Target, a YcgL domain-containing protein from Arenimonas (possibly a single domain of it): MDMKRAPAAMPGADEVVLEIRSHYRLKDKPVRMLEVLRVFLPREAQATYEALRRGEVVPVRRGPRAPLEQLASSMEAQGFEVAVRPAGAR

Starting design, a 93-residue minibinder: SSSKKVEEIKYIIEIFIEILDNFFKNKIEKSKEKKDKETSKKVISLLTIEIAQKKWADEVIKRAESSDDPEEIFKQVFQKFKQLFKSLFSLLD

The two are predicted to dock like this:
Amino acid sequence: MDMKRAPAAMPGADEVVLEIRSHYRLKDKPVRMLEVLRVFLPREAQATYEALRRGEVVPVRRGPRAPLEQLASSMEAQGFEVAVRPAGAR
Amino acid sequence: SSSKKVEEIKYIIEIFIEILDNFFKNKIEKSKEKKDKETSKKVISLLTIEIAQKKWADEVIKRAESSDDPEEIFKQVFQKFKQLFKSLFSLLD
């Protein structure tokens, strides 16, 4: 089958993590910000909001680079400050 | 390879559907707090919209699986995704 691929012993080698760092409305529209965060993180929206207000970076998704770069671009278009970083390093 | 790009299209479509489900679930839960006839019509309208978006997602996957240019389809999915985000998150404007 995938003869040229290593076993999944290191699944994170080709994966990236999408992180939220901020949003320009974070401070002045908290209720709306929470509503938006519930769409991305339905169980963690309040905790995520609080972490972002403290200046912390919140990882939101791990997966393949190309789709997550596309998601990041779409989030940036909506005012998010996001980053995509390699997931393989611990 | 074109197989890898098809898998990437499927992955982003799964995210698209997850975001739609979360959005419509939230709207429907808020609507349940007000039990009236207008609220029932709104719920039906929201479900109709969601079904249409899921139908589009299924068709895109089929197109990607049969296409000799899945990179172009990936770009189309990206544009659709941006439009959805603009619509869903206009609350912050």

The site comprised a helical face of the target bearing Glu35, Val36, Val39 and Phe40, a second running from Ala66 to Gln78, and the adjoining Arg61 to Pro64 segment. Binder helix 1 lay across it, from Glu8 at target Pro67 to Lys30 at target Glu35, while helix 3 presented a row of phenylalanines. All structures and outcomes described here are model predictions, and none was tested experimentally. Substitutions were made in the binder, and each mutant was compared with its parent, the best design at that point.

For Lys30 to Tyr, predicted affinity was unaltered. The lysine, on helix 1, had formed a salt bridge with target Glu35, whereas the tyrosine made no lasting contact. The ion pair therefore appeared dispensable, as solvent-exposed ones often are. The parent was retained.

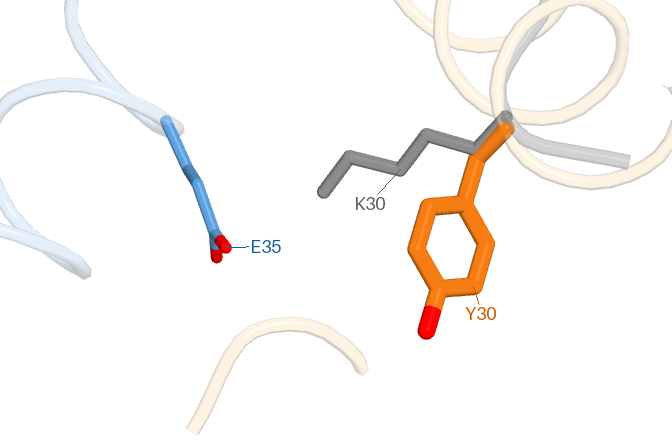
Lys30 to Tyr near target Glu35, with the old side chain in gray, the new one in orange and target residues in blue. Here and below, any dashes link polar atoms that lie close in one sampled model; some don't hold up in repeat predictions, and the text doesn't count them.

The mutant combining Glu8 to Asp and Phe23 to Ile looked, in the predictions, much like the parent and was not kept. Asp8 preserved both the negative charge and the packing on target Pro67. Ile23 rested on target Val39, which the phenylalanine had only grazed, without evident benefit.

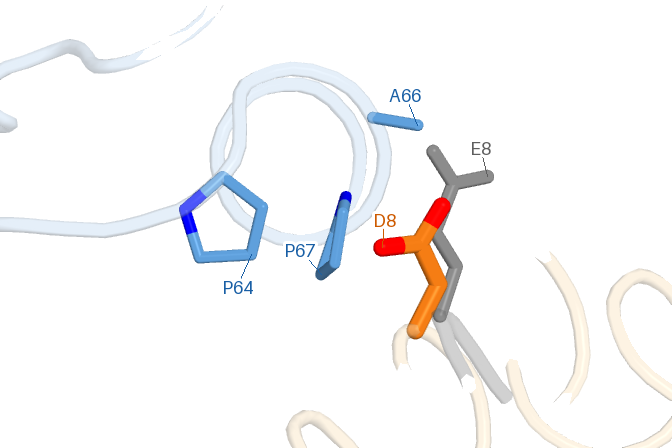
Glu8 to Asp beside target Pro64, Ala66 and Pro67.

The Phe74 to Tyr variant was predicted to bind about as well as the parent. This helix 3 residue exchanged packing on target Ala66 and Gln70 for hydrogen bonds to the Ala66 backbone and to Gln70. Binder Ile12 and Phe81 also reached that glutamine, and the backbone of binder Phe89 bonded to target Arg32. The new bonds may only have repaid the cost of removing water from polar groups. The parent stood.

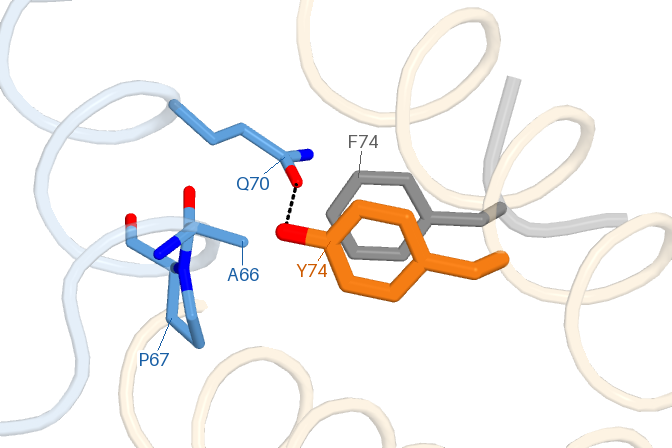
Phe74 to Tyr with target Ala66, Pro67 and Gln70.

Carrying Glu8 to Arg and Leu91 to Gln, the design was predicted to be a far weaker binder and was discarded. Glu8 had packed on target Pro67, and Leu91, on helix 3, had only brushed target Arg32 and Glu35. The mutant could not be placed reliably on the target, so its contacts were unknown. Charge reversal near an arginine-bearing surface was a possible cause, but the substitutions could not be separated.

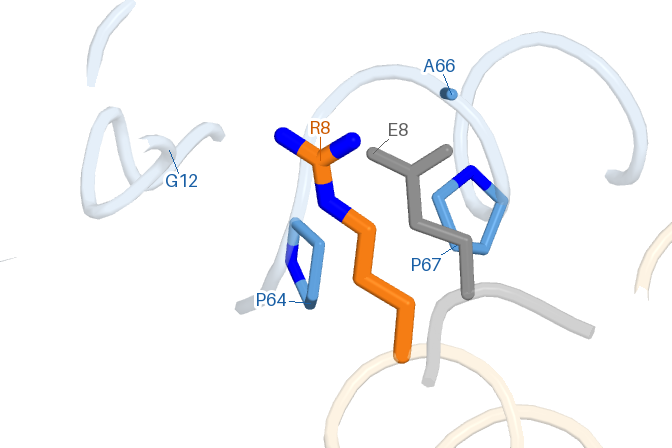
Glu8 to Arg with target Gly12, Pro64, Ala66 and Pro67.

For Glu8 to Asp with Asn22 to Glu, the prediction was essentially no change. Asp8 stayed on target Pro67. Asn22, on helix 1, had hydrogen-bonded to the backbone of target Val39 and packed on Val39 and Pro42. Glutamate cannot donate such a bond, but it kept the Pro42 contact and paired with target Arg43, perhaps in compensation. Elsewhere, binder Phe85 and Leu92 gained packing and Lys30 lost its salt bridge. Neither substitution was kept.

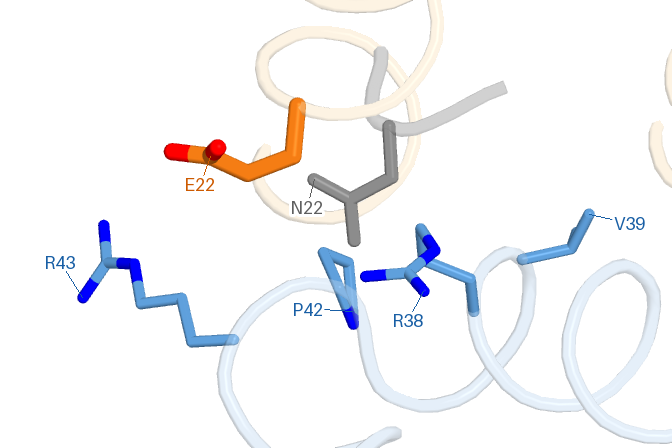
Asn22 to Glu among target Arg38, Val39, Pro42 and Arg43.

The Glu18 to Gln variant was indistinguishable from the parent in computed binding and was set aside. The salt bridge from this helix 1 position to target Arg61 became a hydrogen bond, suggesting that a neutral polar partner was sufficient.

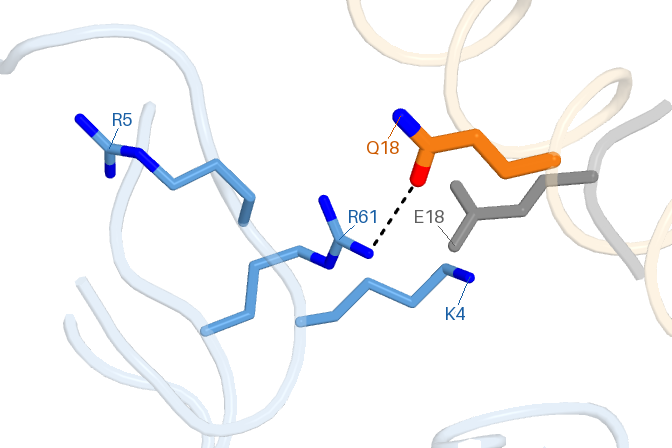
Glu18 to Gln with target Lys4, Arg5 and Arg61.

With Glu8 to Lys and Tyr11 to Val, predicted affinity was compromised, and the parent was retained. Tyr11, on helix 1, had hydrogen-bonded to the backbone of target Arg62 and lain against Gly63, Pro64, Pro67 and Leu68. The short valine reached only the prolines, and Lys8 scarcely met target Pro67. Either the lost ring or the reversed charge could have been responsible.

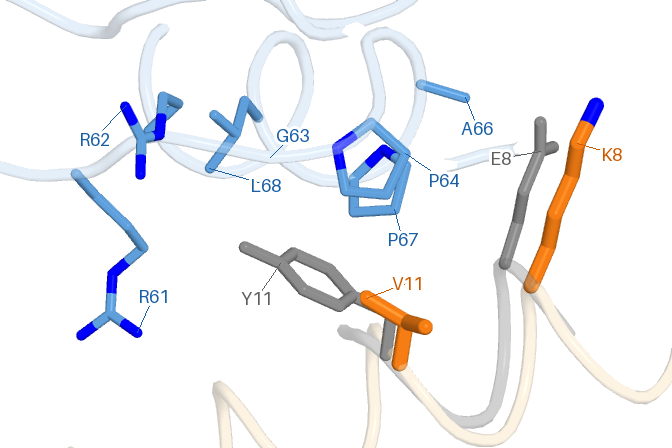
Tyr11 to Val and Glu8 to Lys along target Arg61 to Leu68.

The Asn26 to Glu mutant looked equivalent to the parent in modelled binding. The helix 1 asparagine had lain just within reach of target Arg38 and Val39, and the glutamate formed a salt bridge with Arg38. This added ion pair at the rim seemed to count for little and was not adopted.

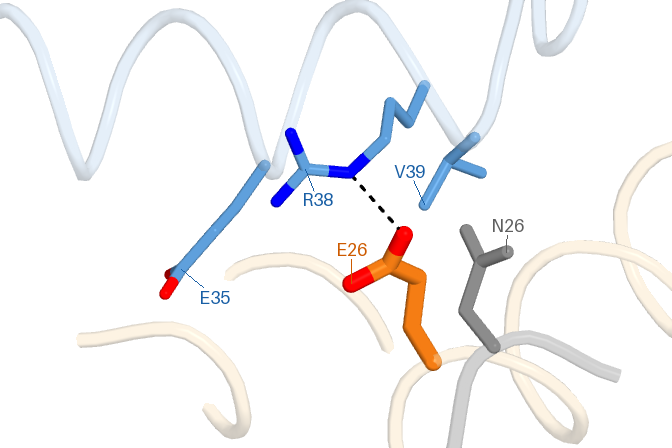
Asn26 to Glu near target Glu35, Arg38 and Val39.

The variant with Tyr11 to Glu and Phe74 to Leu was predicted to bind less well and was dropped. Glu11 kept only target Pro64 from the tyrosine's contacts, Leu74 disengaged from target Ala66 and Gln70, and binder Glu8 left target Pro67. A carboxylate seemed ill suited to this largely nonpolar patch, although the effect of Leu74 was not isolated.

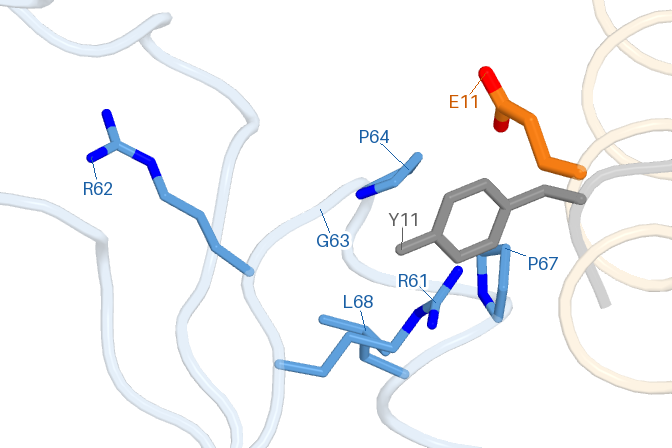
Tyr11 to Glu with target Arg61 to Pro64, Pro67 and Leu68.

Carrying Ile19 to Val and Phe74 to Met, the design was predicted to be a stronger binder and became the parent. On helix 1, Ile19 had packed on target Phe40, whereas the smaller valine met both Val39 and Phe40. Met74 gave up target Gln70 and only skimmed Ala66, but binder Phe78 gained target Ala66 and Pro67, and binder Glu8 gained target Pro64. The slimmer side chains may have let the helices settle more snugly, though this comparison could not apportion the credit.

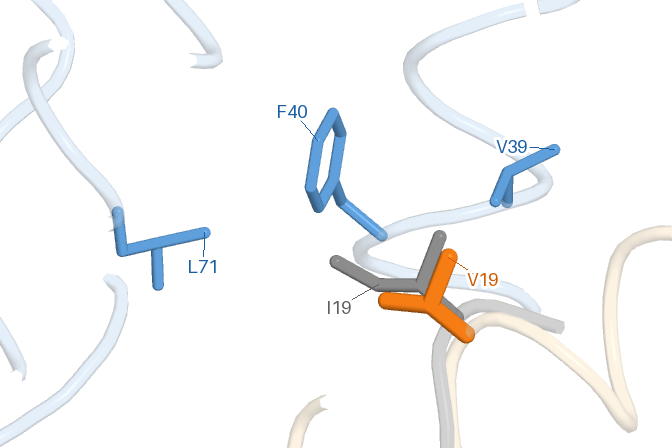
Ile19 to Val against target Val39, Phe40 and Leu71.

For Phe78 to Trp, the prediction was weaker binding, and the substitution was rejected. The helix 3 phenylalanine had covered target Ala66, Pro67 and Gln70. Tryptophan hydrogen-bonded to Gln70 and packed on it and Ser74, but left Ala66 and Pro67, while binder Phe81 lost target Leu71. Trading nonpolar partners for polar ones was apparently unfavorable here.

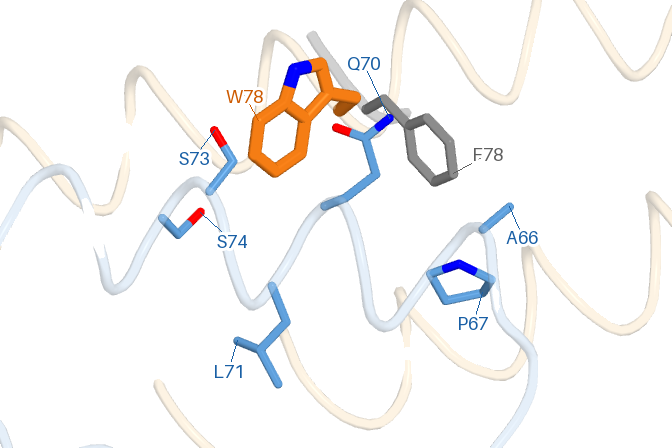
Phe78 to Trp with target Ala66, Pro67, Gln70, Leu71 and Ser74.

Set against the parent, the Ile12 to Phe variant was superior in computed binding and replaced it. The helix 1 isoleucine had packed on target Pro67, and the phenylalanine extended this contact to Gln70. Aromatic rings pack well on proline, and the broader coverage plausibly outweighed the contacts lost between binder Tyr11, Phe81 and Phe85 and target Arg61, Leu71 and Ser74, respectively.

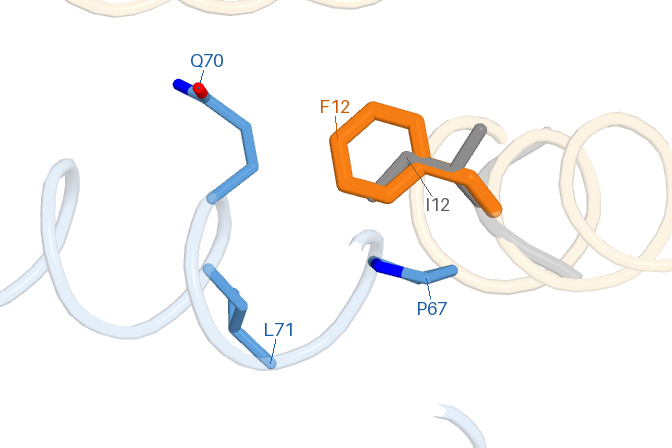
Ile12 to Phe beside target Pro67, Gln70 and Leu71.

With Glu8 to Tyr and Val19 to Ile, predicted affinity was severely compromised, and the parent stood. Tyr8 kept target Pro64 and Pro67, added Ala66 and hydrogen-bonded to Asp14. Ile19 touched target Val39 and Phe40, as the valine had. Binder Phe81 and Phe85 gained packing, while binder Phe78 lost target Ala66. These contacts did not explain so large a decline.

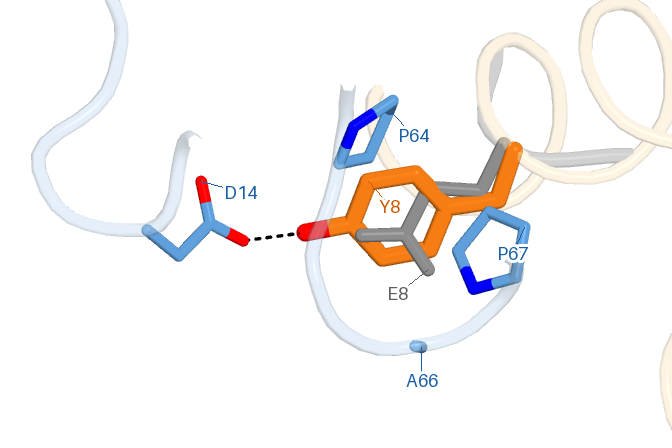
Glu8 to Tyr with target Asp14, Pro64, Ala66 and Pro67.

The mutant with Glu8 to Tyr alone looked like a step backward in predicted binding and was not kept. The ring again added target Ala66 to Pro64 and Pro67, and binder Phe81 regained target Leu71, so the loss of negative charge may have mattered more than packing. The decline was smaller than with Ile19 also present, suggesting that valine was the better residue at position 19.

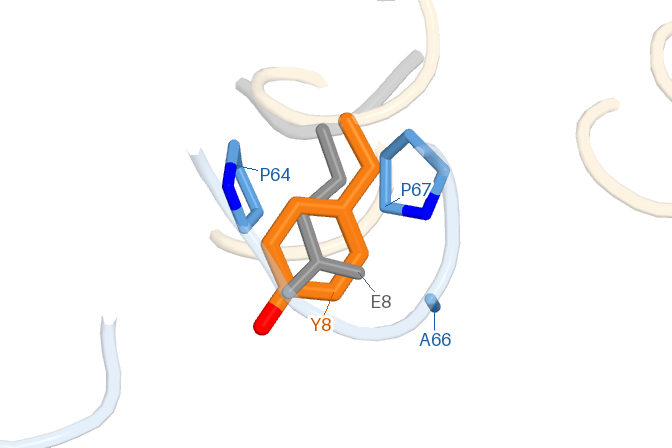
Glu8 to Tyr with target Pro64, Ala66 and Pro67.

The Leu92 to Tyr variant was expected to bind about as well as the parent, which was retained. Both side chains packed on target Arg32 and Glu35 from the binder's C-terminal loop, where there was presumably room for either. A new hydrogen bond from binder Asn26 to the backbone of target Arg38 brought no clear advantage.

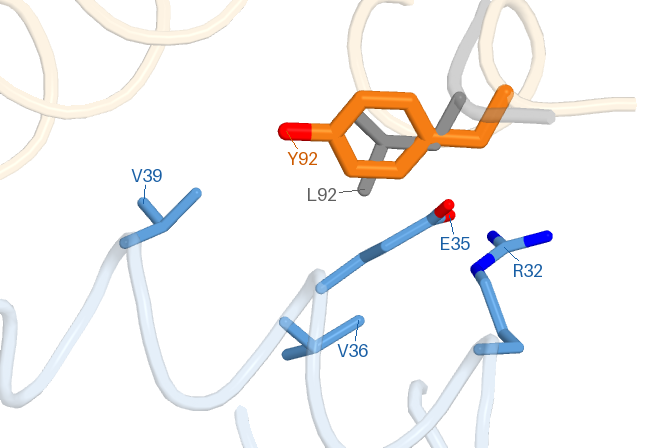
Leu92 to Tyr near target Arg32, Glu35, Val36 and Val39.

Carrying Asn22 to Trp, the design was predicted to bind far more weakly and was discarded. The indole packed on target Arg38 and Pro42, but the packing and backbone hydrogen bond at Val39 were gone. Binder Ile15, Val19 and Phe81 lost target Leu71, Phe40 and Ser74, respectively, while binder Phe81 and Phe85 found other partners. The interface appeared to have shifted once this polar anchor was removed.

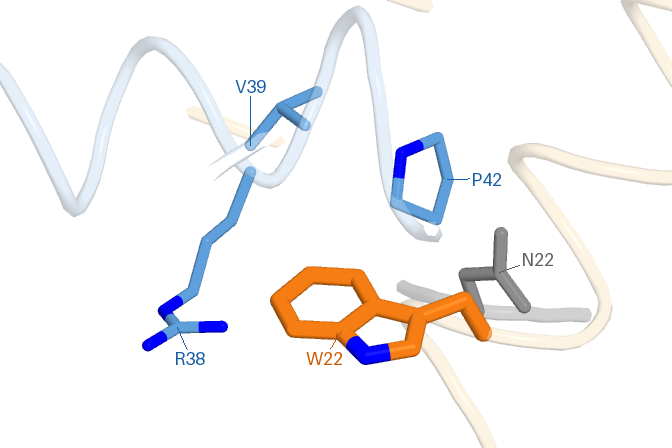
Asn22 to Trp with target Arg38, Val39 and Pro42, the old binder superimposed on the new pose.

For Val43 to Ile, the prediction was no real change. Neither side chain made sustained contact with the target from this helix 2 position, consistent with a neutral substitution away from the interface. It was not carried forward.

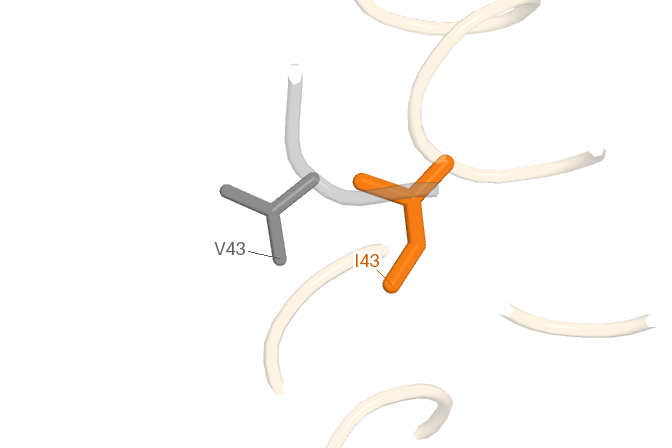
Val43 to Ile, with no target residue close enough to be drawn.

The variant with Glu8 to Asp and Tyr11 to Phe matched the parent in computed binding and did not replace it. Asp8 remained on target Pro64 and Pro67. Phe11 lost the hydrogen bond to the backbone of target Arg62 but still covered Gly63, Pro64, Pro67 and Leu68. Considered with the valine and glutamate mutants, this suggested that the ring mattered more than its hydroxyl.

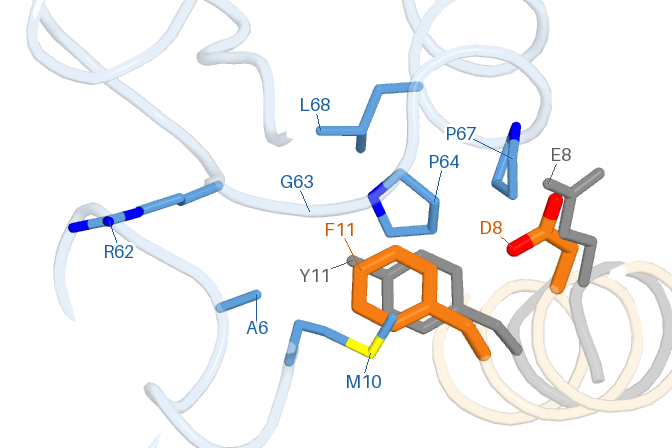
Tyr11 to Phe and Glu8 to Asp near target Arg62, Gly63, Pro64, Pro67 and Leu68.

For Asn22 to Val, predicted affinity was sharply reduced, and the parent was retained. Valine kept only target Pro42, and binder Ile15, Val19 and Phe81 lost the same partners as in the tryptophan mutant, despite some new packing nearby. Bulk alone was thus an unlikely explanation. Glutamate, tolerated in an earlier background, had supplied a substitute polar interaction, which neither valine nor tryptophan did.

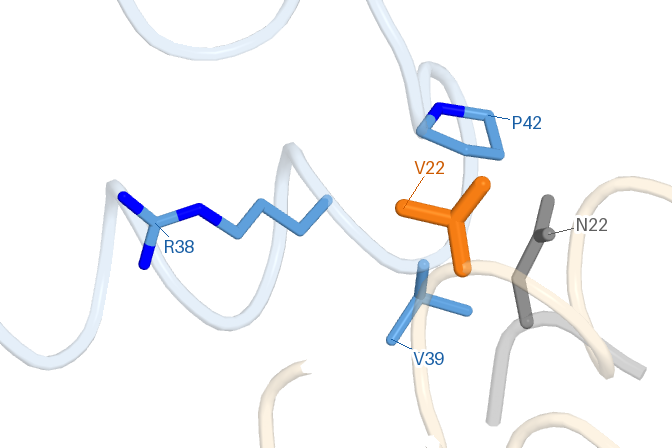
Asn22 to Val with target Arg38, Val39 and Pro42.

The best design overall carried Ile12 to Phe, Ile19 to Val and Phe74 to Met. It was predicted to bind better than the starting design, with a confidently modelled interface.

Final design: SSSKKVEEIKYFIEIFIEVLDNFFKNKIEKSKEKKDKETSKKVISLLTIEIAQKKWADEVIKRAESSDDPEEIMKQVFQKFKQLFKSLFSLLD

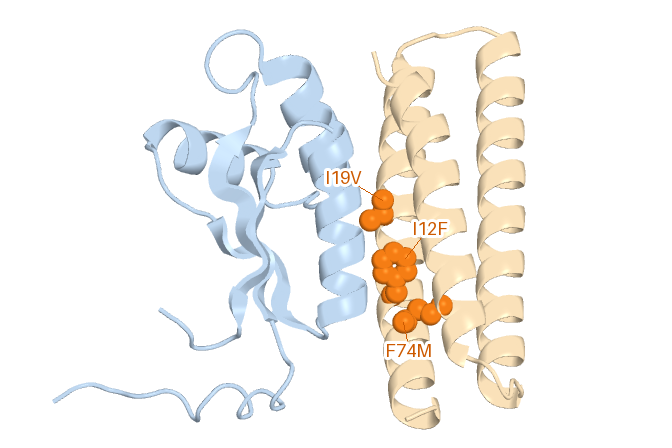
The final complex, with the target in pale blue, the binder in pale orange and side chains differing from the start as orange spheres.

The predictions favored aromatic coverage of the target surface from Gly63 to Gln70, with tyrosine or phenylalanine at binder position 11 and phenylalanine at 12 and 78. Against target Val39 and Phe40 they favored a compact valine at 19, which arrived together with methionine at 74. Position 22 called for a side chain making a polar contact, such as asparagine bonded to the target Val39 backbone, and position 8 appeared best left acidic. Binder Ile15, Phe81 and Phe89 supplied further packing but were never varied.

The predictions disfavored valine or tryptophan at 22, tryptophan at 78 and tyrosine at 8. Basic residues at 8 and nonaromatic ones at 11 also fared poorly, though only in double mutants. Adding or removing peripheral salt bridges changed little, and extra hydrogen bonds did not by themselves improve predicted binding. The modelled target chiefly rewarded well-fitted nonpolar packing, held in register by a polar contact at binder position 22.